The starting design is an antibody Fv directed at the bacterial regulatory protein ArsR.

Target sequence: MATDPLSLTFAALADPTRRAILARLADGPATVKELSAPFAMTGPAVSKHLKVLERAGLICRGRDAQWRPCTLDAAPLRQVAEWAEPYRRFWMR

Starting design: VH: EVQLQQPGPVLVKPGPSVKISCKASGFSIAYYGIHWVKQSHGKSLEWIGLVYSGGGPAYYNQQFKGKATLTVDTSSSTAYMDLNSLTSEDSAVYYCTRLWQLGHDEAVWGTGTTVTVSS VL: QIVLTQSPALMAASPGEKVTITCSVSSSVDDKYFHWYQQKSETSPKPWIYGASNLASGVPVRFSGSGSGTSYSLTISSMEAEDAATYYCQQNYSSPPTFGGGTKLEIK

Backbone model:
Amino acid sequence: MATDPLSLTFAALADPTRRAILARLADGPATVKELSAPFAMTGPAVSKHLKVLERAGLICRGRDAQWRPCTLDAAPLRQVAEWAEPYRRFWMR
Amino acid sequence: EVQLQQPGPVLVKPGPSVKISCKASGFSIAYYGIHWVKQSHGKSLEWIGLVYSGGGPAYYNQQFKGKATLTVDTSSSTAYMDLNSLTSEDSAVYYCTRLWQLGHDEAVWGTGTTVTVSS
Amino acid sequence: QIVLTQSPALMAASPGEKVTITCSVSSSVDDKYFHWYQQKSETSPKPWIYGASNLASGVPVRFSGSGSGTSYSLTISSMEAEDAATYYCQQNYSSPPTFGGGTKLEIK
Repeated sequence: MATDPLSLTFAALADPTRRAILARLADGPATVKELSAPFAMTGPAVSKHLKVLERAGLICRGRDAQWRPCTLDAAPLRQVAEWAEPYRRFWMR
Repeated sequence: EVQLQQPGPVLVKPGPSVKISCKASGFSIAYYGIHWVKQSHGKSLEWIGLVYSGGGPAYYNQQFKGKATLTVDTSSSTAYMDLNSLTSEDSAVYYCTRLWQLGHDEAVWGTGTTVTVSS
Repeated sequence: QIVLTQSPALMAASPGEKVTITCSVSSSVDDKYFHWYQQKSETSPKPWIYGASNLASGVPVRFSGSGSGTSYSLTISSMEAEDAATYYCQQNYSSPPTFGGGTKLEIK
């Protein structure tokens, strides 16, 4: 079954750690080591979150074997914003 | 327009702590990281750390772990830096800043707070 | 951590003179995350050049930036009195973000 891009994005965003990772990446590239430092999590645990984000298209991984930074790709977030926009009328006056 | 306002100079004694505010106007602090930078007496700039209000953790330069604590109060649109265990080595100008975000918003620097630690 | 070394540390230029300030980076960085700031006495740094070569708002066109990898420069095509300031390079590619030691540019 092919899961549509929007569903992958929502699933990836349904975790506070993954949302915090995206916020950090808005300020520049970061390695797994850097992203794991403020969390009580191992590098492998953070890498698992990164795989979910990468599968959803929310991050890109660098190609440098010694330095593999993650960068934000916000295109899927645009789809989330567009999906939510029709519902704005229910909380706006 | 977009501004980061900090308090004026502070003169303190060694030992206690000081808390420096950084009030954002013209943008939502919830959507941007606030960085803190130390400038020792008109010299090099050292990055202290980065904080978000939107559920993200604070990130620290290893050199400042344990020295600085970064927090945000979203309701007042204000970021804070708490410097503890003050020594004369902490005397500097401290800036909050919204550093450059790639291809989007221009960097904004706070007005700076001069901290002078003297016995 | 990445060390940025600016050269020269101090220089003076006459009005109309071409000025070039360099920044050497200890490891290659992506130029999209390389920036310059201008700081005048007793004021906050101001954004000046971003992504190595793009002028920030309000920066005169006599300023330009270039470079990639480990070598970057800021150029003033024709020095003016208002350009006297300290210029800092900065990288935000590899954590922690780091700054150069500054180049103090004076008018003769």

All structures and binding outcomes here come from computational prediction, not measurement. Binder residues carry H: for the heavy chain or L: for the light chain, target residues have no prefix, and numbering is sequential along each chain.

The Fv sits over a helix ending at Asp27 and the loop that follows. H:His35 and H:Tyr52 hydrogen-bond to Asp27, H:Leu50 lies against it, and L:Asn92 bonds to its backbone. H:Tyr52 also rests on Ala23 and Arg24 and bonds to the Ala23 backbone. Further along CDR-H2, H:Pro57 and H:Tyr59 share Pro38, while the light chain covers Pro29, Glu34, Trp67 and Pro69. This is the first working design, the reference from which mutants are made.

## Mutant 1

The changes are H:leucine 50 to asparagine and L:serine 94 to asparagine. The leucine touches Asp27 and the serine touches Trp67. In summary, predicted binding goes down, and neither change is kept.

H:Asn50 hydrogen-bonds to Asp27, and L:Asn94 stays against Trp67. Asp27 already has polar partners, so another may not repay the cost of taking an amide out of water.

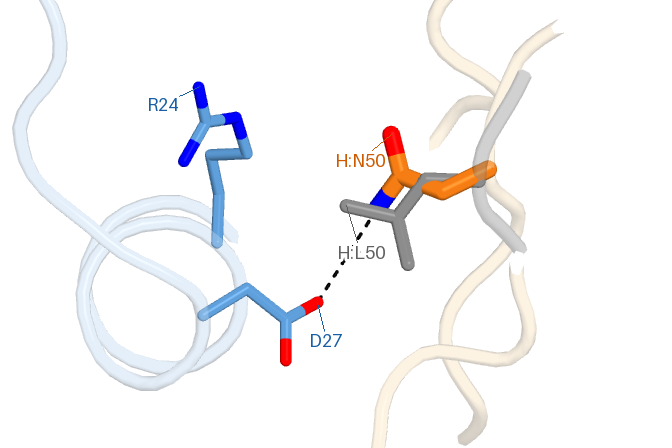
H:leucine 50 to asparagine is shown near Arg24 and Asp27, with the old side chain gray, the new one orange and target residues blue. The close-ups each come from a single predicted structure, whose polar contacts are dashed; the text follows the consensus of the predictions, so the two can differ.

## Mutant 2

This mutant combines L:asparagine 92 to glutamine with L:serine 95 to histidine. The asparagine bonds to the Asp27 backbone, and the serine lies against Glu34. Binding-wise, it is predicted to be essentially unchanged, so the working design stands.

L:Gln92 keeps the backbone bond, while L:His95 trades Glu34 for packing and a hydrogen bond with Arg24. The exchange appears roughly even.

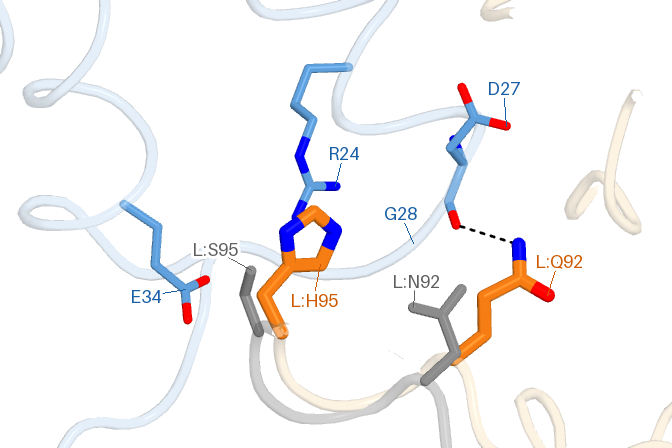
L:asparagine 92 to glutamine and L:serine 95 to histidine appear with Arg24, Asp27, Gly28 and Glu34.

## Mutant 3

H:proline 57 to tryptophan is paired with L:tyrosine 33 to isoleucine. The proline meets Pro38 and Phe39, and the tyrosine rests on Pro29. Under these changes, predicted affinity falls sharply, and both are dropped.

The Fv can no longer be placed reliably, so its new contacts are unknown. Tryptophan may be too bulky here, or Pro29 may need a flat aromatic partner.

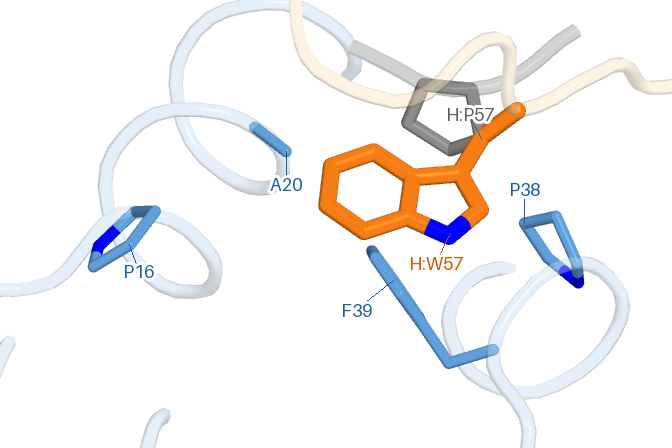
H:proline 57 to tryptophan is shown with Pro16, Ala20, Pro38 and Phe39.

## Mutant 4

The changes are H:tyrosine 59 to phenylalanine and L:tyrosine 93 to leucine. H:Tyr59 touches Arg24 and Pro38, and L:Tyr93 touches Pro29 and Pro69. The modelled complex is about as tight as that of the working design, which stays.

H:Phe59 keeps its contacts and adds Leu35 and Phe39, whereas L:Leu93 only grazes Pro29. The hydroxyl at H:59 seems dispensable, although a gain at one site could mask a loss at the other.

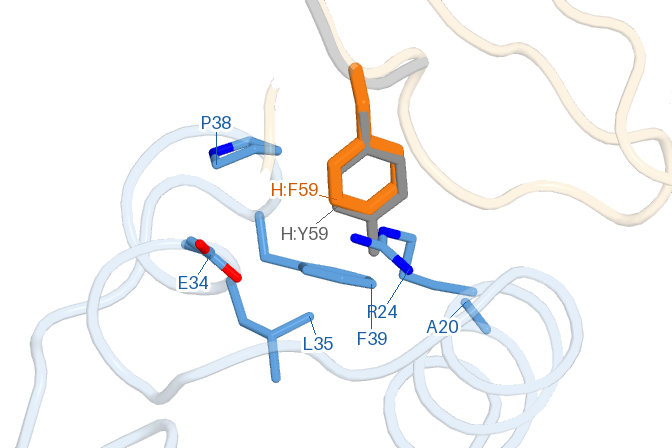
H:tyrosine 59 to phenylalanine is shown among Arg24, Leu35, Pro38 and Phe39.

## Mutant 5

L:tyrosine 33 to glutamine comes with L:tyrosine 93 to glutamate. Both rings lie against Pro29, and L:Tyr93 also reaches Pro69. The predicted direction for binding is steeply downward, and the pair is discarded.

No dependable binding arrangement emerges. Proline packs well against aromatic faces, and replacing both rings with flexible polar groups probably removes that support.

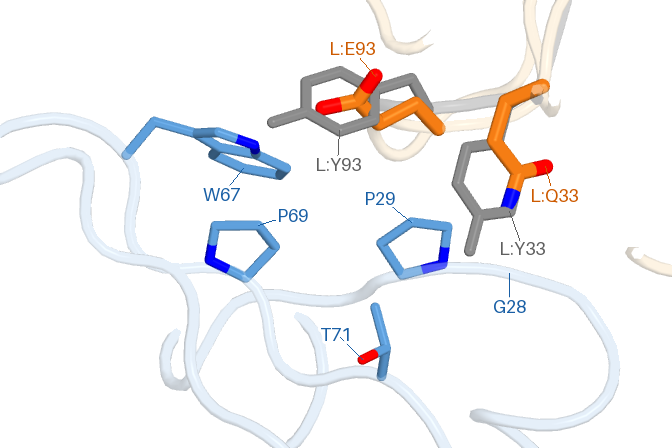
L:tyrosine 33 to glutamine and L:tyrosine 93 to glutamate are laid onto the working design's pose near Pro29, Trp67 and Pro69.

## Mutant 6

This mutant carries H:alanine 58 to valine and H:glutamine 101 to glycine. The alanine only brushes Pro38, as the glutamine does Ala26 and Asp27. In predicted binding, the mutant is improved, and it becomes the working design.

The new residues make equally faint contact, but their neighbours gain. H:Leu102 forms a backbone-to-backbone hydrogen bond with Ala26 and meets Leu72, and H:Pro57 reaches Ala20. Glycine may let CDR-H3 settle closer, though the valine could also contribute.

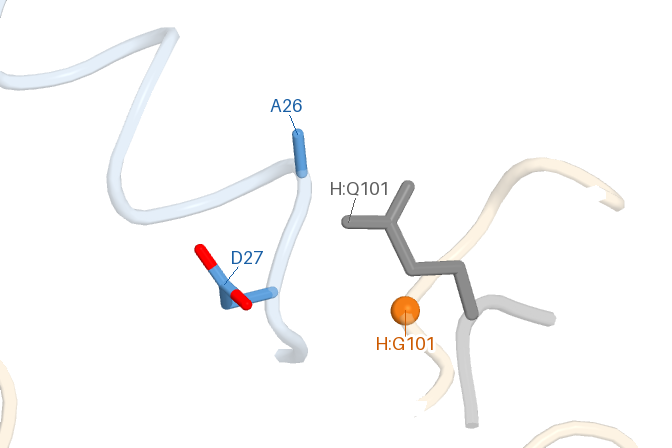
H:glutamine 101 to glycine is shown beside Ala26 and Asp27.

## Mutant 7

The changes are H:leucine 50 to valine and H:glycine 55 to leucine. H:Leu50 lies against Asp27, and H:Gly55 has no lasting target contact. With this pair, computed affinity moves upward, and both changes join the working design.

H:Leu55 reaches Pro16, while H:Val50 is left just skimming Asp27. H:Tyr52 now packs against Asp27 but loses its bond to the Ala23 backbone, and H:Tyr59 gains Leu35. Covering nonpolar Pro16 is a plausible benefit, as is the repacking around the smaller valine.

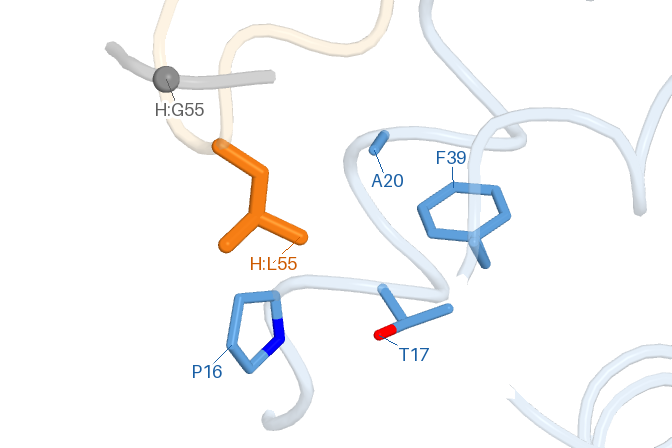
H:glycine 55 to leucine appears with Pro16, Thr17, Ala20 and Phe39.

## Mutant 8

H:tyrosine 52 to phenylalanine is combined with H:leucine 55 to aspartate. The tyrosine lies along Ala23, Arg24 and Asp27 and hydrogen-bonds to Asp27, and the leucine covers Pro16. The complex is predicted to be less tight than that of the working design, which is retained.

H:Phe52 keeps Ala23 and Arg24 but loses Asp27, and H:Asp55 finds no stable partner. The missing hydroxyl and the lost nonpolar contact may both matter.

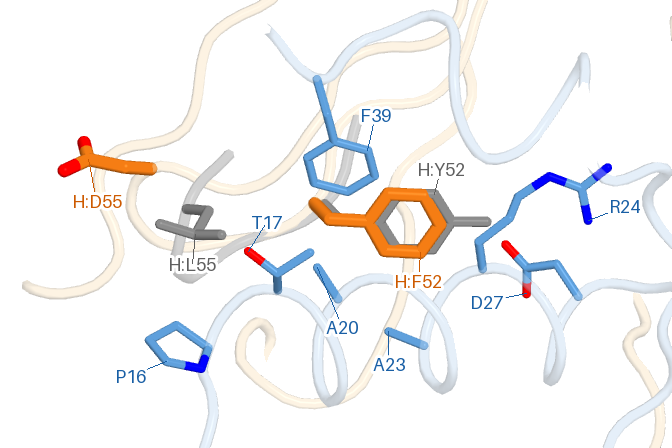
H:tyrosine 52 to phenylalanine and H:leucine 55 to aspartate are shown with Pro16, Ala23, Arg24 and Asp27.

## Mutant 9

The changes are H:tyrosine 59 to glutamine and L:tyrosine 33 to arginine. H:Tyr59 now spans Arg24, Glu34, Leu35 and Pro38, and L:Tyr33 covers Gly28 and Pro29. In short, predicted binding drops a long way, and neither change is kept.

The placement is too uncertain to read contacts from. Removing broad aromatic surfaces from both chains is a likely cause, but their shares cannot be separated.

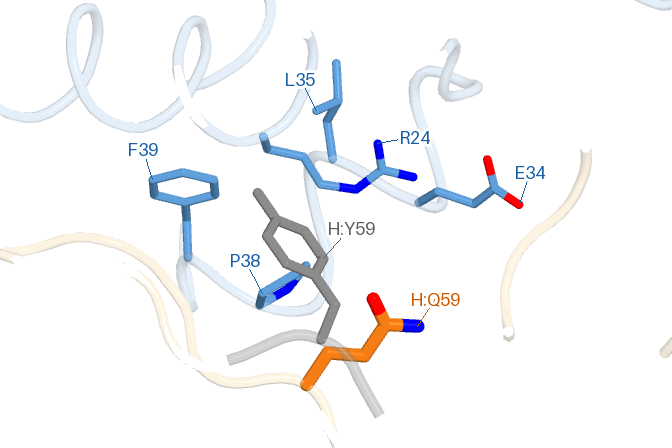
H:tyrosine 59 to glutamine is shown with Arg24, Glu34, Leu35 and Pro38.

## Mutant 10

This mutant pairs H:glycine 54 to isoleucine with H:proline 57 to serine. The glycine makes no consistent contact, and the proline touches Ala20, Pro38 and Phe39. Binding-wise, the prediction improves, and this becomes the working design.

H:Ile54 lies against Arg19 and Ala20, while H:Ser57 retains only Pro38. The new packing on the helix may outweigh what the proline supplied, or serine may relax the loop helpfully.

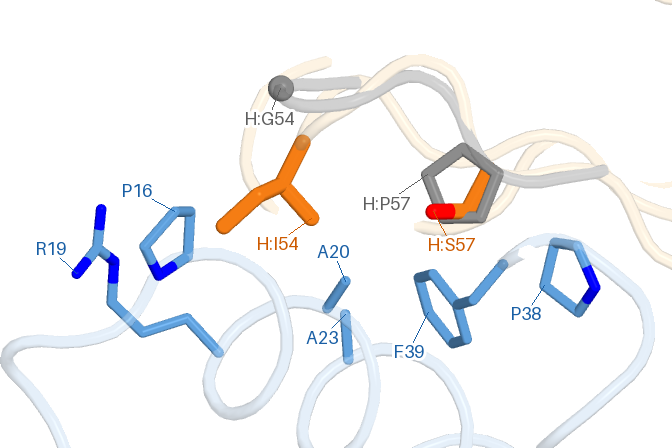
H:glycine 54 to isoleucine and H:proline 57 to serine appear with Arg19, Ala20, Pro38 and Phe39.

## Mutant 11

The changes are H:alanine 30 to threonine and L:aspartate 31 to serine. Neither old residue has a regular target partner. Under these changes, expected affinity hardly moves, and the working design stays.

The replacements do not engage the target either, which probably explains the result.

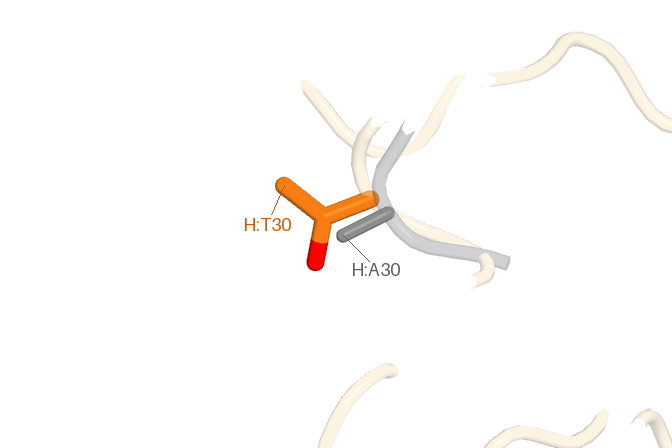
H:alanine 30 to threonine is shown, with no target residue near enough to draw.

## Mutant 12

H:leucine 55 to threonine comes with H:tyrosine 59 to lysine. The leucine covers Pro16, and the tyrosine spans Arg24, Glu34, Leu35 and Pro38. The modelled complex is far less tight than that of the working design, and the pair is dropped.

H:Thr55 shifts to Ala20 and Phe39, and H:Lys59 forms a salt bridge with Glu34. H:Tyr52 loses Ala23, and H:Ile54 loses Arg19. A charge pair apparently cannot make up for packing lost across CDR-H2.

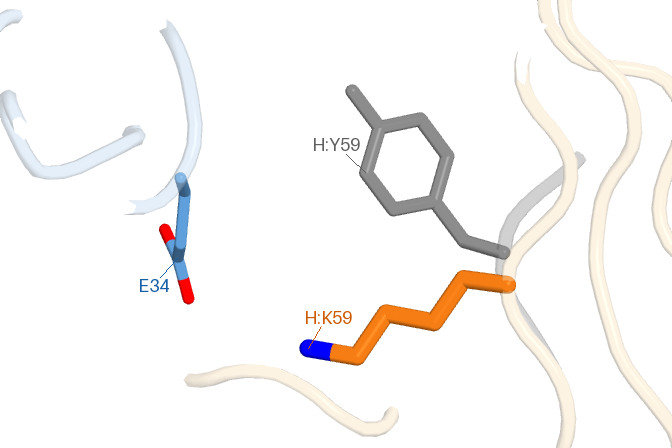
H:tyrosine 59 to lysine is shown by Glu34, with the earlier binder laid onto the new pose.

## Mutant 13

The changes are H:leucine 55 to glycine and H:glycine 101 to arginine. H:Leu55 rests on Pro16, and H:Gly101 lightly brushes Ala26 and Asp27. The computed direction for binding is downward, so the working design stands.

H:Gly55 only grazes Ala20. H:Arg101 touches Ala26 and forms a salt bridge with Asp27, but H:Leu102 loses its backbone bond to Ala26, and H:Tyr59 loses Leu35. A long side chain at H:101 may hold the loop away, and uncovering Pro16 probably adds to the cost.

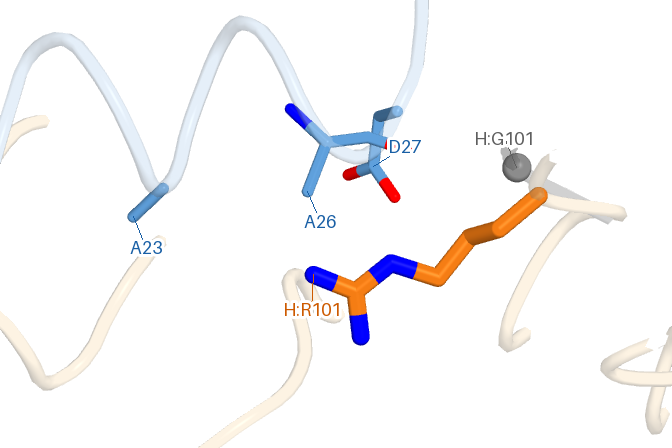
H:glycine 101 to arginine appears with Ala23, Ala26 and Asp27.

## Mutant 14

This mutant combines L:aspartate 30 to asparagine with L:aspartate 31 to serine. Neither aspartate is in sustained contact with the target. As for binding, it is predicted to be much the same, and it is not adopted.

The new residues also lack steady contacts, suggesting that these negative charges matter little.

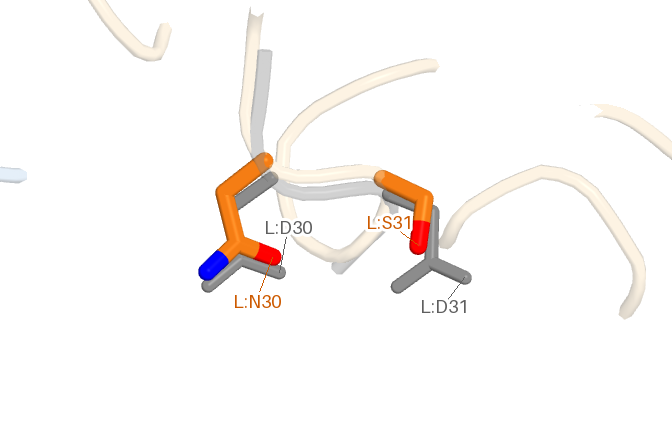
L:aspartate 30 to asparagine and L:aspartate 31 to serine are shown, with no target residue within drawing range.

## Mutant 15

The changes are H:serine 28 to aspartate and H:alanine 30 to threonine, at CDR-H1 sites without persistent target contact. With them, predicted affinity stays about level, and neither is carried forward.

Neither new side chain finds a partner, so this stretch probably lies outside the interface.

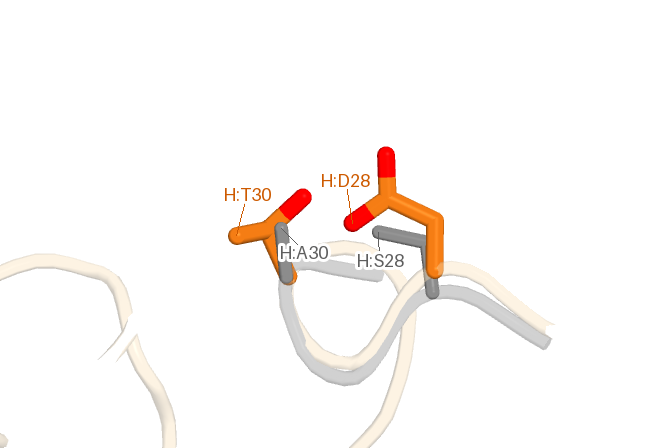
H:serine 28 to aspartate and H:alanine 30 to threonine are shown, with the target too distant to draw.

## Mutant 16

L:aspartate 31 to serine is paired with L:phenylalanine 34 to leucine. Neither old residue holds a target contact. The complex is expected to be about as tight as that of the working design, which is retained.

The replacements add no contact. This ring seems replaceable, plausibly because it does not lie against the target as its neighbour L:Tyr33 does.

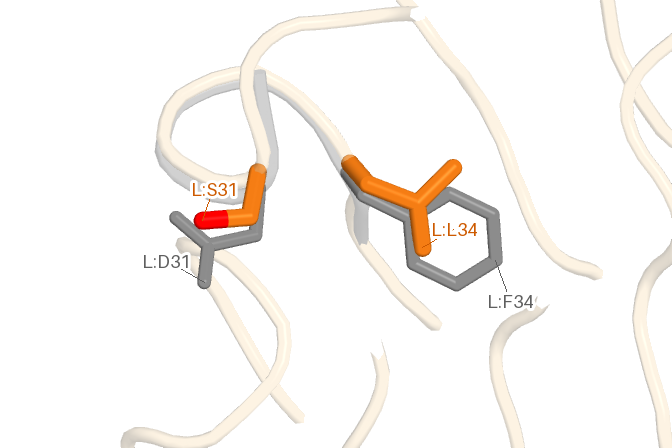
L:aspartate 31 to serine and L:phenylalanine 34 to leucine are shown, with no target residue close enough to include.

## The final design

The best design overall is mutant 10: VH: EVQLQQPGPVLVKPGPSVKISCKASGFSIAYYGIHWVKQSHGKSLEWIGVVYSILGSVYYNQQFKGKATLTVDTSSSTAYMDLNSLTSEDSAVYYCTRLWGLGHDEAVWGTGTTVTVSS VL: QIVLTQSPALMAASPGEKVTITCSVSSSVDDKYFHWYQQKSETSPKPWIYGASNLASGVPVRFSGSGSGTSYSLTISSMEAEDAATYYCQQNYSSPPTFGGGTKLEIK

It carries H:Val50, H:Ile54, H:Leu55, H:Ser57, H:Val58 and H:Gly101, with the light chain unchanged. It is predicted to bind far better than the starting design, and its interface is modelled with confidence.

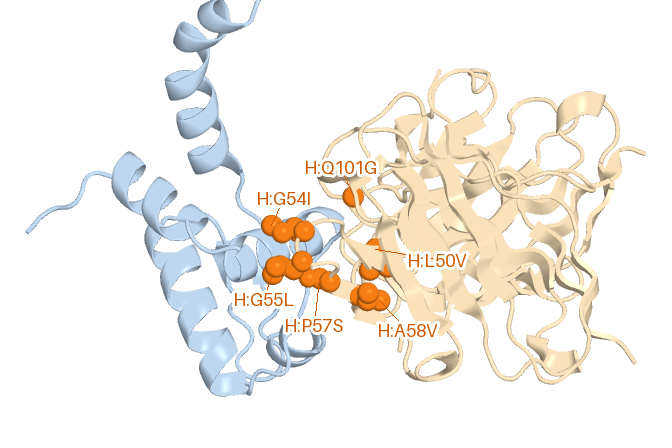
The whole final complex is shown with the target pale blue, the binder pale orange and side chains that differ from the start as orange spheres.

## What the target wants

Every mutant carries a pair of changes, so preferences at single positions are inferences. Around Asp27, the predictions favor hydrogen bonds from H:His35, the H:Tyr52 hydroxyl and an amide at L:92, with a modest nonpolar residue at H:50. They favor aromatic rings at H:59, over Arg24, Leu35 and Pro38, and at L:33, against Pro29. Leucine appears tolerable at L:93.

The predicted gains come with aliphatic side chains at H:54 and H:55 that cover Pro16, Arg19 and Ala20, alongside a small residue at H:57. They also come with valine at H:58 plus glycine at H:101, a pairing in which H:Leu102 reaches Ala26 and Leu72.

The predictions argue against replacing L:Tyr33, putting a bulky residue at H:57 or H:101, or trading nonpolar packing at H:50, H:55 or H:59 for polar groups, even where a new hydrogen bond or salt bridge forms. The changes tried at H:28, H:30, L:30, L:31 and L:34 offer little either way.